# Reshaping a nanobody's interface with a DUF3173 protein

The starting design is a 122-residue nanobody modelled against a DUF3173 domain-containing protein from Lactobacillales.

Target: MLNHIILNRIVVCIFLWNTKGTDSMYKQIITKQDLMKLGYSDYQSKEIIRQSRIYMIELGNEFYDNRKITAIPLHAIEKVLGFEPQIQEAK

Starting nanobody: EVQLQASGGGLVQAGGSLRLSCAASGSIRGILYMAWYRQSPGKERELVAKSFGNAKSYADSVKGRFTISNDAAKNTVDLQMNSLKPEDTAVYYCNARVFDSDGDSRGVENVWGQGTQVTVSS

Predicted complex (target, then binder):
Amino acid sequence: MLNHIILNRIVVCIFLWNTKGTDSMYKQIITKQDLMKLGYSDYQSKEIIRQSRIYMIELGNEFYDNRKITAIPLHAIEKVLGFEPQIQEAK
Amino acid sequence: EVQLQASGGGLVQAGGSLRLSCAASGSIRGILYMAWYRQSPGKERELVAKSFGNAKSYADSVKGRFTISNDAAKNTVDLQMNSLKPEDTAVYYCNARVFDSDGDSRGVENVWGQGTQVTVSS
């Protein structure tokens, strides 16, 4: 009986996870705080963001030629890091 | 420029342990990650373990047996390999992704160390 209730809750959690979709579970816009949550220092996180803005400018996106822009598309972060960070959305 | 030197390989019996070490030297402004790869004859190079920020990632085949660790003071990354199996036999390569020396240019580069042979006999 207890196992039945626990199993039902586990199945519901797995189902909800899968139906929410993989795209909505991972952040597509990355900030300094997200990078620090991965364990990078404040300095390293700022530098990752700076390099990511340069990459976006090189692609022709002039919006990122602005030091006040600190939220960066995931694909630019991936280019700098060399791997895909999977950072879950906070609710 | 950054250079990587790997050491610690050798011959070991199945069930034994080895510790690989990789030291980074040169003008290091910051390390985005350090990793160990391996390559068996006739196979493609595969990721074994990666250390980035405070996080670590492992290939499924080595989880629970291998532990990656780093020493920021020495700019080293080690791979402790326990419960070794014959299928772990490979050339092991360390790899790092680093910021360039000044940050005025393209930003990042990947550096590879020399391979070190690990042979696990049954």

Numbering runs sequentially along each chain, without an antibody scheme. All structures and binding effects here are computed estimates, not measurements.

The nanobody's CDR1 lies against target Tyr40, Gln44 and Ile48 and reaches target residues 80–83. CDR2 meets target Leu38, Gly39 and Phe83, while CDR3 spans target residues 44–50 and 79–82. Each variant is built on, and compared with, the best design so far, called the template. Mutations always refer to the nanobody.

## 1. Ala55Arg

Annotation for Ala55Arg: predicted to enhance affinity. In CDR2, alanine only grazes target Leu38, whereas arginine packs against it. The longer side chain probably adds useful contact, although the nanobody's Gly103 loses its backbone hydrogen bond to target Arg50. This variant becomes the template.

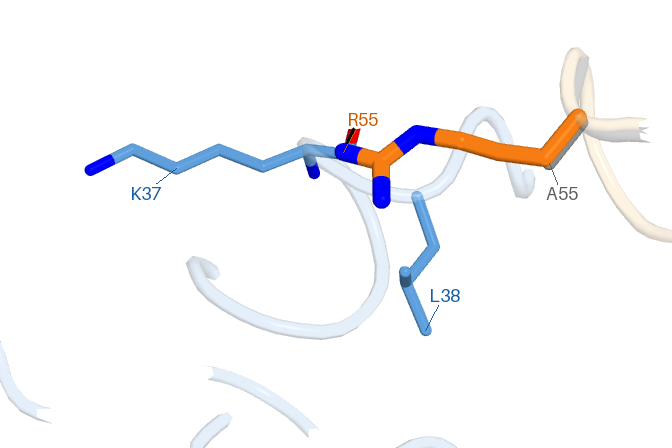
Ala55Arg beside target Lys37 and Leu38, with the old side chain gray, the new one orange and target residues blue. These views use one predicted model apiece and draw its polar contacts as dashes; the discussion ignores those that don't recur across predictions.

## 2. Asn54Lys

Should the binder carry Asn54Lys, its predicted affinity falls. Like asparagine, this CDR2 lysine forms a backbone-to-backbone hydrogen bond with target Leu38 and rests on target Gly39. The nanobody's Arg29 even gains a hydrogen bond to target Tyr43, so the contacts do not explain the decline.

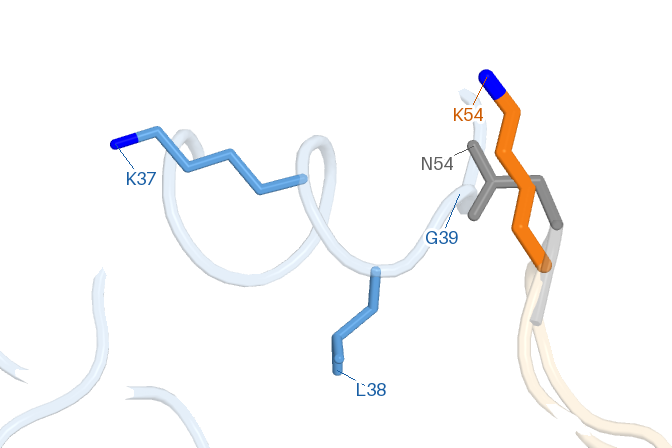
Asn54Lys with target Lys37, Leu38 and Gly39.

## 3. Arg97Phe

The modelled effect of Arg97Phe on binding is severely detrimental. In CDR3, arginine hydrogen-bonds to the backbone of target Lys79, Val80 and Leu81, and packs against target Leu81 and Gly82. The variant cannot be placed reliably, probably because a phenyl ring has no hydrogen-bond donors for those backbone carbonyls.

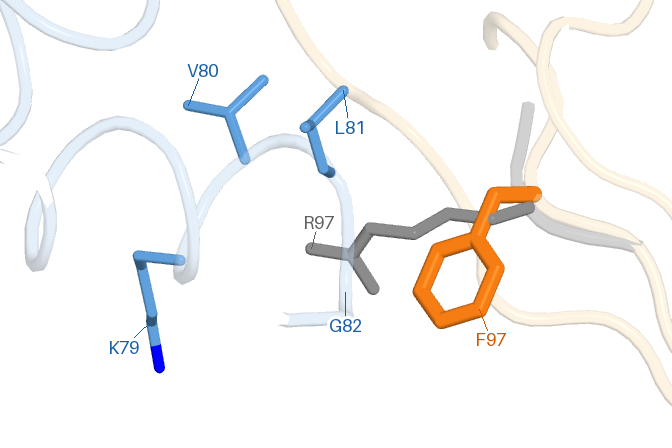
Arg97Phe overlaid on the template's pose, with target residues 79–82.

## 4. Leu32Met and Arg106Ser

Annotation for Leu32Met with Arg106Ser: predicted to reduce affinity sharply. In CDR1, Leu32 nestles against target Ile48, Val80 and Leu81 and makes a backbone hydrogen bond to target Tyr40. In CDR3, Arg106 forms a salt bridge with target Glu58 but sits near the like-charged target Lys79. No dependable pose emerges, and either mutation could be responsible.

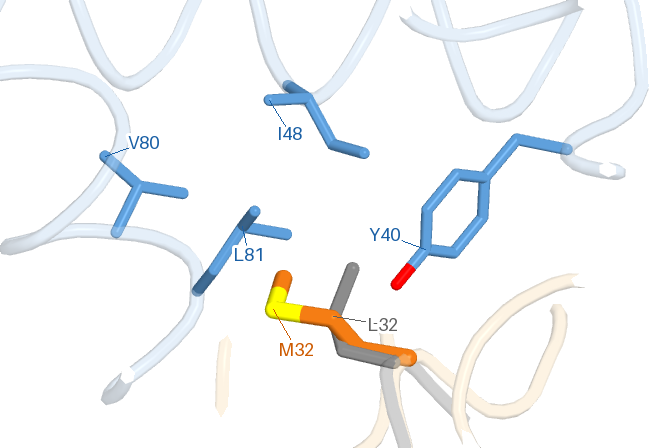
Leu32Met with target Tyr40, Ile48, Val80 and Leu81.

## 5. Asn54Gly

Should the binder carry Asn54Gly, its expected affinity drops steeply, and its placement becomes uncertain. Glycine could in principle keep the backbone bond to target Leu38. Since lysine also falls short, asparagine's compact polar side chain may help shape CDR2 against target Gly39.

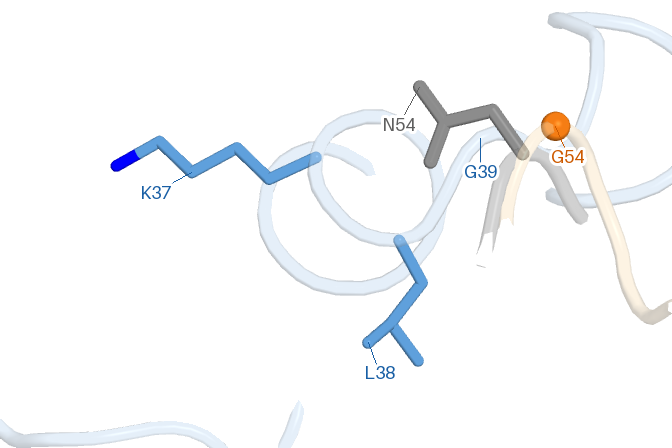
Asn54Gly with target Lys37, Leu38 and Gly39.

## 6. Phe99Leu and Arg106Tyr

The predicted effect of Phe99Leu with Arg106Tyr on binding is roughly neutral. In CDR3, Phe99 covers target Gln44, Glu47 and Ile48, while the smaller leucine keeps only Glu47. Tyr106 gives up the salt bridge, but packs against target Tyr55 and Val80 and hydrogen-bonds to the backbone of target Lys79. Gains and losses may cancel, and the template stands.

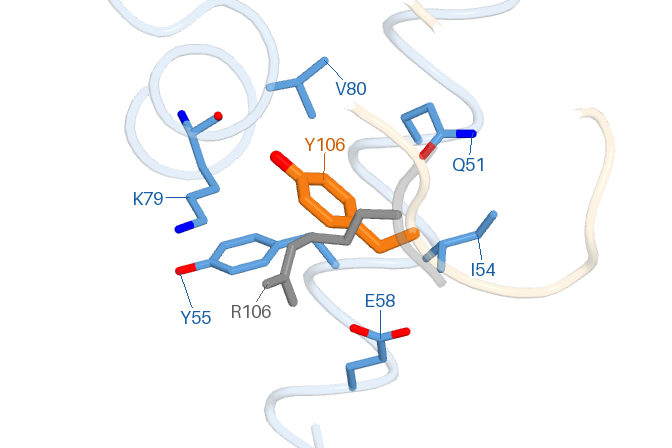
Arg106Tyr with target Tyr55, Glu58, Lys79 and Val80.

## 7. Leu32Asn

Annotation for Leu32Asn: strongly affinity-reducing in the prediction. The model finds no convincing arrangement for this variant. Asparagine is close to leucine in size, but its polar amide is probably a poor match for the hydrophobic patch of target Ile48, Val80 and Leu81.

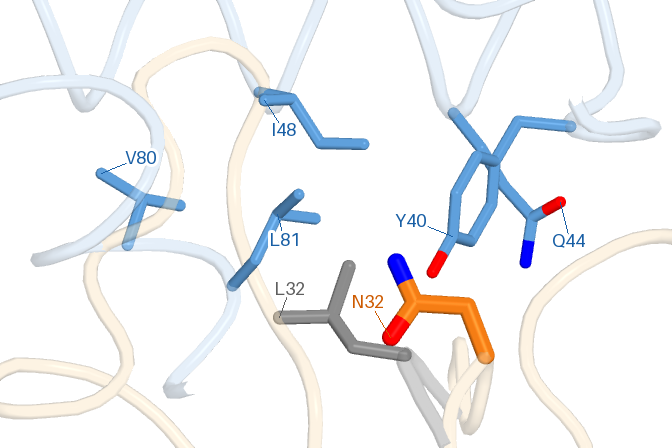
Leu32Asn overlaid on the template's pose, with target Ile48, Val80 and Leu81.

## 8. Arg29Ile

Should the binder carry Arg29Ile, its modelled affinity declines. This CDR1 arginine forms a salt bridge with target Glu47, despite the positive target Arg50 nearby. Isoleucine instead leans on target Tyr43, and the nanobody's Phe99 loses contact with target Gln44. The new packing apparently cannot repay those losses.

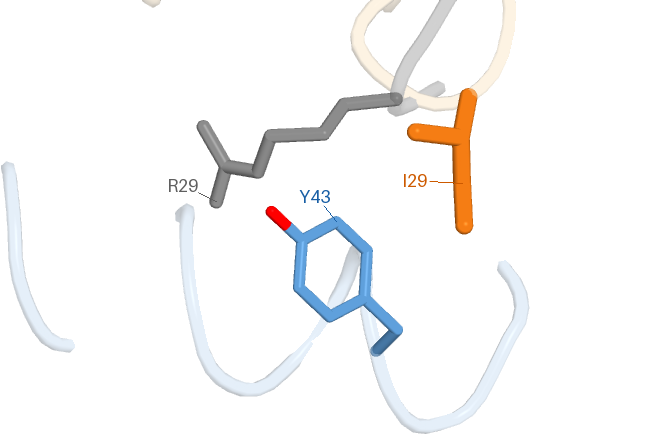
Arg29Ile beside target Tyr43, with the template overlaid on the variant's pose.

## 9. Tyr33Arg and Arg106Ile

The computed effect of Tyr33Arg with Arg106Ile on binding is detrimental. In CDR1, Tyr33 lies against target Gly82 and Phe83; arginine keeps the Phe83 contact and hydrogen-bonds to the Gly82 backbone. Ile106 replaces the salt bridge to target Glu58 with a backbone hydrogen bond to target Gln51. Either the charge beside a hydrophobic ring or the lost salt bridge could be costly.

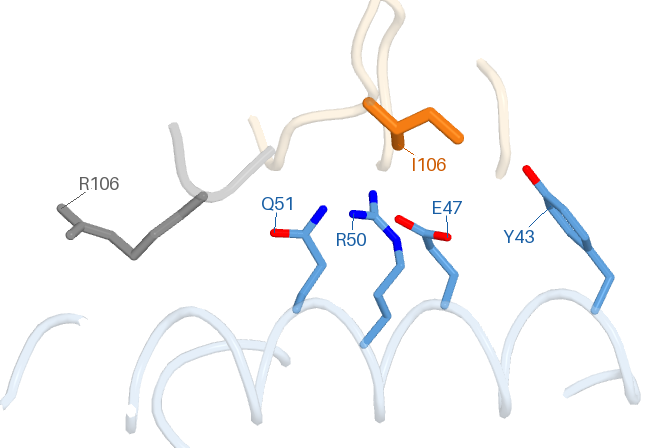
Arg106Ile near target Arg50 and Gln51, with the template overlaid on the variant's pose.

## 10. Arg97Tyr and Arg106Asn

Annotation for Arg97Tyr with Arg106Asn: expected to reduce affinity greatly. The pose is unresolved. Tyrosine's hydroxyl is unlikely to reproduce arginine's bonds to target residues 79–81, and Asn106 cannot form a salt bridge. Variant 3 makes position 97 the likelier cause, without clearing position 106.

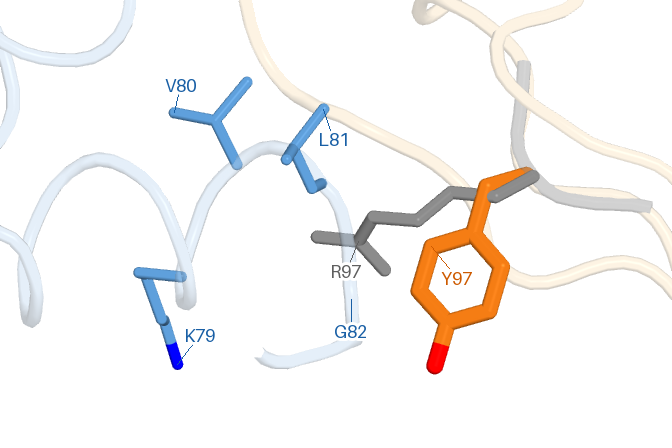
Arg97Tyr overlaid on the template's pose, with target residues 79–82.

## 11. Phe52Leu and Phe99His

Should the binder carry Phe52Leu and Phe99His, its predicted affinity falls sharply, leaving no trustworthy pose. Leucine removes the CDR2 ring that meets target Phe83, while histidine brings a more polar ring to the position beside target Ile48. Both could weaken packing, but their effects cannot be separated.

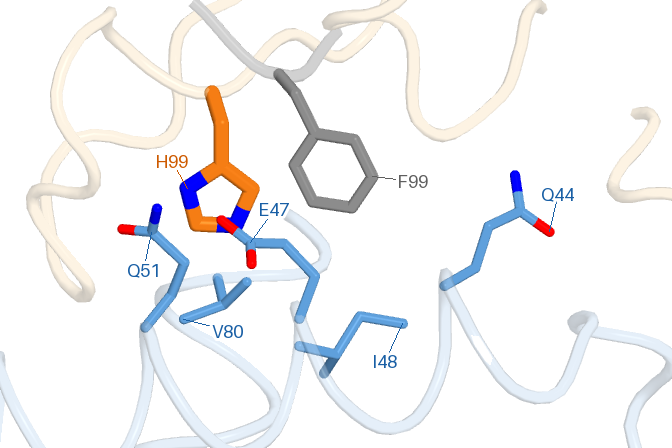
Phe99His overlaid on the template's pose, with target Gln44, Glu47 and Ile48.

## 12. Arg97Leu and Phe99Thr

The expected effect of Arg97Leu with Phe99Thr on binding is very unfavorable. The model cannot settle on a binding mode. Leucine's side chain offers no hydrogen bonds to target residues 79–81, and threonine has less surface to lay against target Gln44, Glu47 and Ile48. Losing the arginine may be enough, though this pair cannot show it.

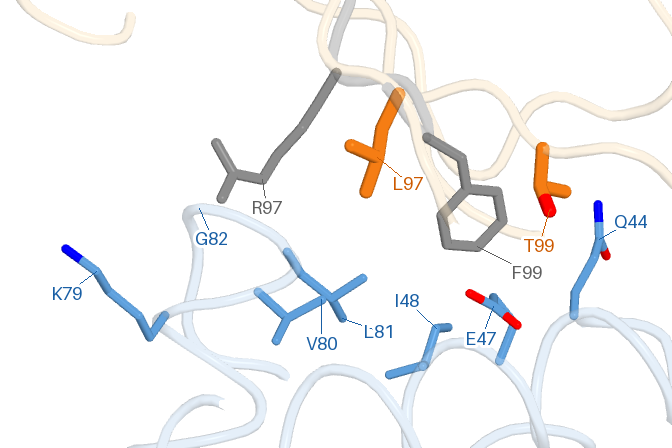
Arg97Leu and Phe99Thr with target Gln44, Glu47, Ile48 and residues 79–82.

## 13. Phe52Tyr and Arg97Tyr

Annotation for Phe52Tyr with Arg97Tyr: predicted to be heavily affinity-reducing. Again, no credible pose results. Tyr52 retains a ring for target Phe83 and adds only a hydroxyl, but the accompanying loss of Arg97's backbone grip prevents judging it separately.

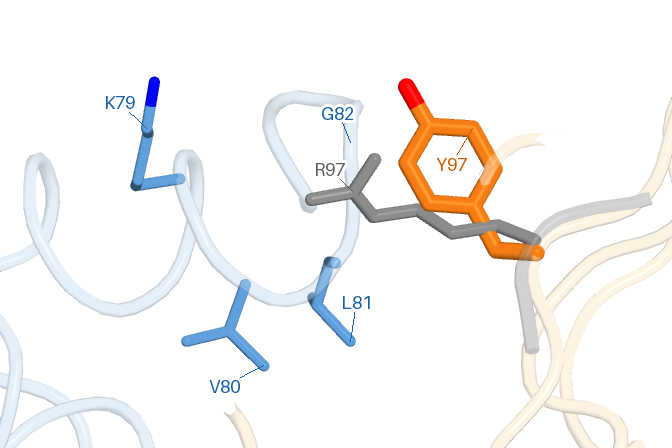
Arg97Tyr overlaid on the template's pose, with target Lys79, Val80, Leu81 and Gly82.

## 14. Tyr33Met and Gly107Tyr

Should the binder carry Tyr33Met and Gly107Tyr, its computed affinity goes down. Met33 keeps target Phe83 but lets go of target Gly82. In CDR3, Tyr107 preserves glycine's backbone hydrogen bond to target Gln51, and adds packing and a hydrogen bond with target Glu58. The nanobody's Arg29 and Leu32 also gain contacts, so the visible interactions leave the decline unexplained.

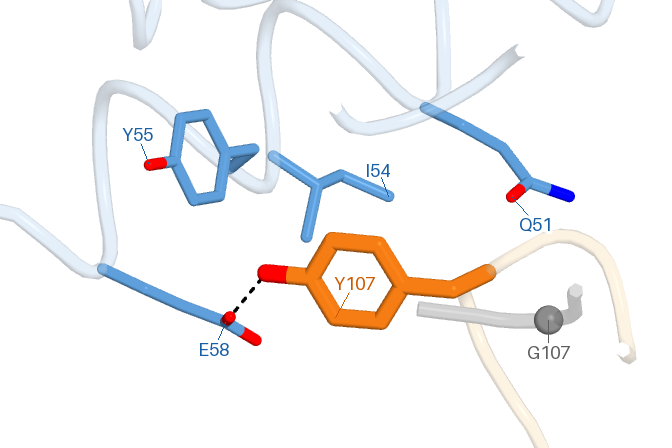
Gly107Tyr with target Gln51, Ile54, Tyr55 and Glu58.

## 15. Asn54Arg and Gly107Val

The modelled effect of Asn54Arg with Gly107Val on binding is strongly detrimental, and the complex is poorly defined. Arginine displaces the compact asparagine beside target Leu38 and Gly39, while branched valine may restrict CDR3 near target Gln51. The result fits a preference for Asn54, but either mutation could contribute.

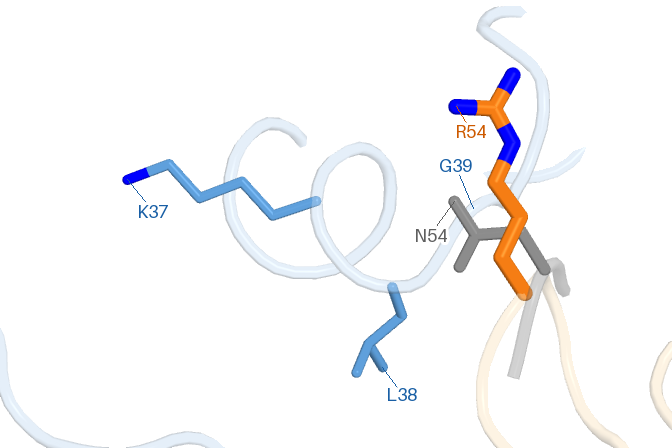
Asn54Arg with target Lys37, Leu38 and Gly39.

## 16. Tyr33Val and Phe99Leu

Annotation for Tyr33Val with Phe99Leu: predicted to enhance affinity. Val33 keeps target Phe83 and trades target Gly82 for Leu81, while Leu99 touches only target Glu47. The nanobody's Leu32 gains packing against target Tyr40 and Gln44, and its Gly107 loses the bond to target Gln51. The smaller side chains may let CDR1 settle more snugly. Leu99 also appears in the neutral variant 6, but with a different partner, so neither mutation earns sole credit. Both enter the template.

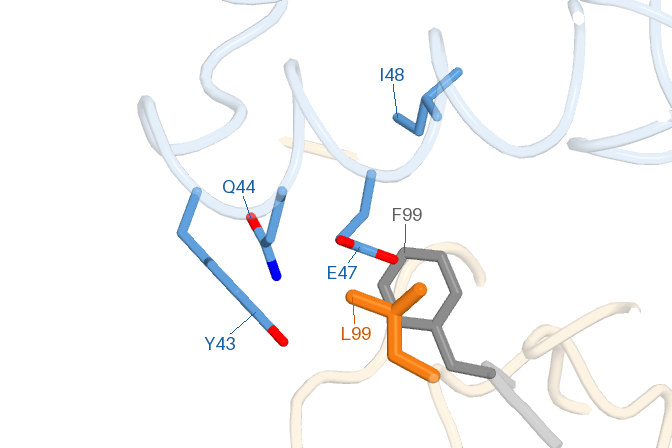
Phe99Leu with target Tyr43, Gln44, Glu47 and Ile48.

## 17. Leu32Tyr and Arg55Lys

Should the binder carry Leu32Tyr and Arg55Lys, its predicted affinity falls a long way. Tyr32 keeps target Tyr40 and Leu81 and hydrogen-bonds to the backbone of target Val80, but loses target Gln44 and Ile48. Lys55 still packs against target Leu38, yet lacks the bond that Arg55 makes to the target Lys37 backbone in this template. The nanobody's Arg97 also loses its bond to target Val80 and its contact with target Gly82. The bulky tyrosine may crowd it, although the lysine could share the blame.

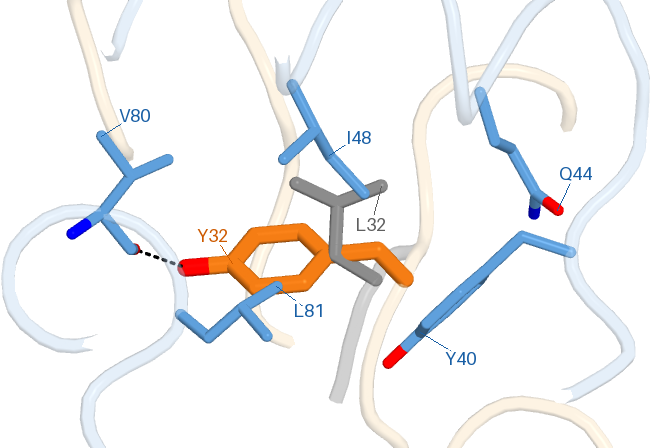
Leu32Tyr with target Tyr40, Gln44, Ile48, Val80 and Leu81.

## What the predictions favor

The best design is variant 16, carrying Tyr33Val, Ala55Arg and Phe99Leu. Its predicted binding is far better than that of the starting design, with moderate confidence in the modelled interface.

Final nanobody: EVQLQASGGGLVQAGGSLRLSCAASGSIRGILVMAWYRQSPGKERELVAKSFGNRKSYADSVKGRFTISNDAAKNTVDLQMNSLKPEDTAVYYCNARVLDSDGDSRGVENVWGQGTQVTVSS

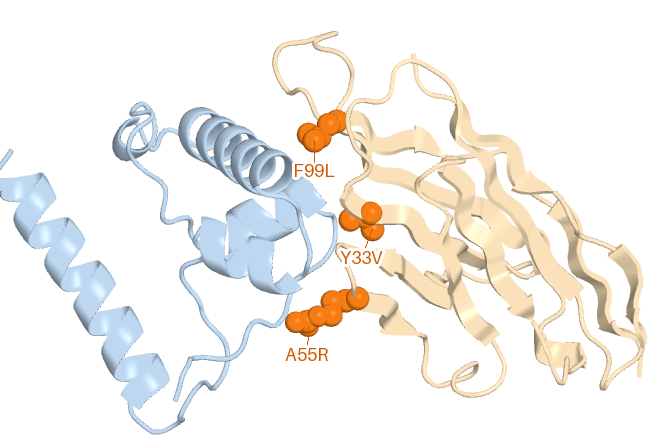
The final complex, with the target pale blue, the nanobody pale orange and side chains that differ from the start as orange spheres.

The predictions favor a binder that pairs hydrogen bonds to the target's backbone with well-fitted hydrophobic packing. Arg97 grips the backbone of target residues 79–81, and Leu32 fits among target Tyr40, Gln44, Ile48 and Leu81. In CDR2, compact, polar Asn54 and long-reaching Arg55 hold target residues 37–39.

Around this core, the models favor Val33 and Leu99 as a pair of modest aliphatic side chains, with Phe52 retained against target Phe83. Arg29 is preferred over isoleucine, although it makes no contact in the final model. Position 106 accepts tyrosine, at least alongside Leu99.

The predictions argue against aromatic or aliphatic replacements for Arg97, a polar residue at position 32, and glycine or long basic side chains at position 54. Bulk at position 32 is also suspect, and extra contacts at the edge of the interface do not by themselves improve predicted binding.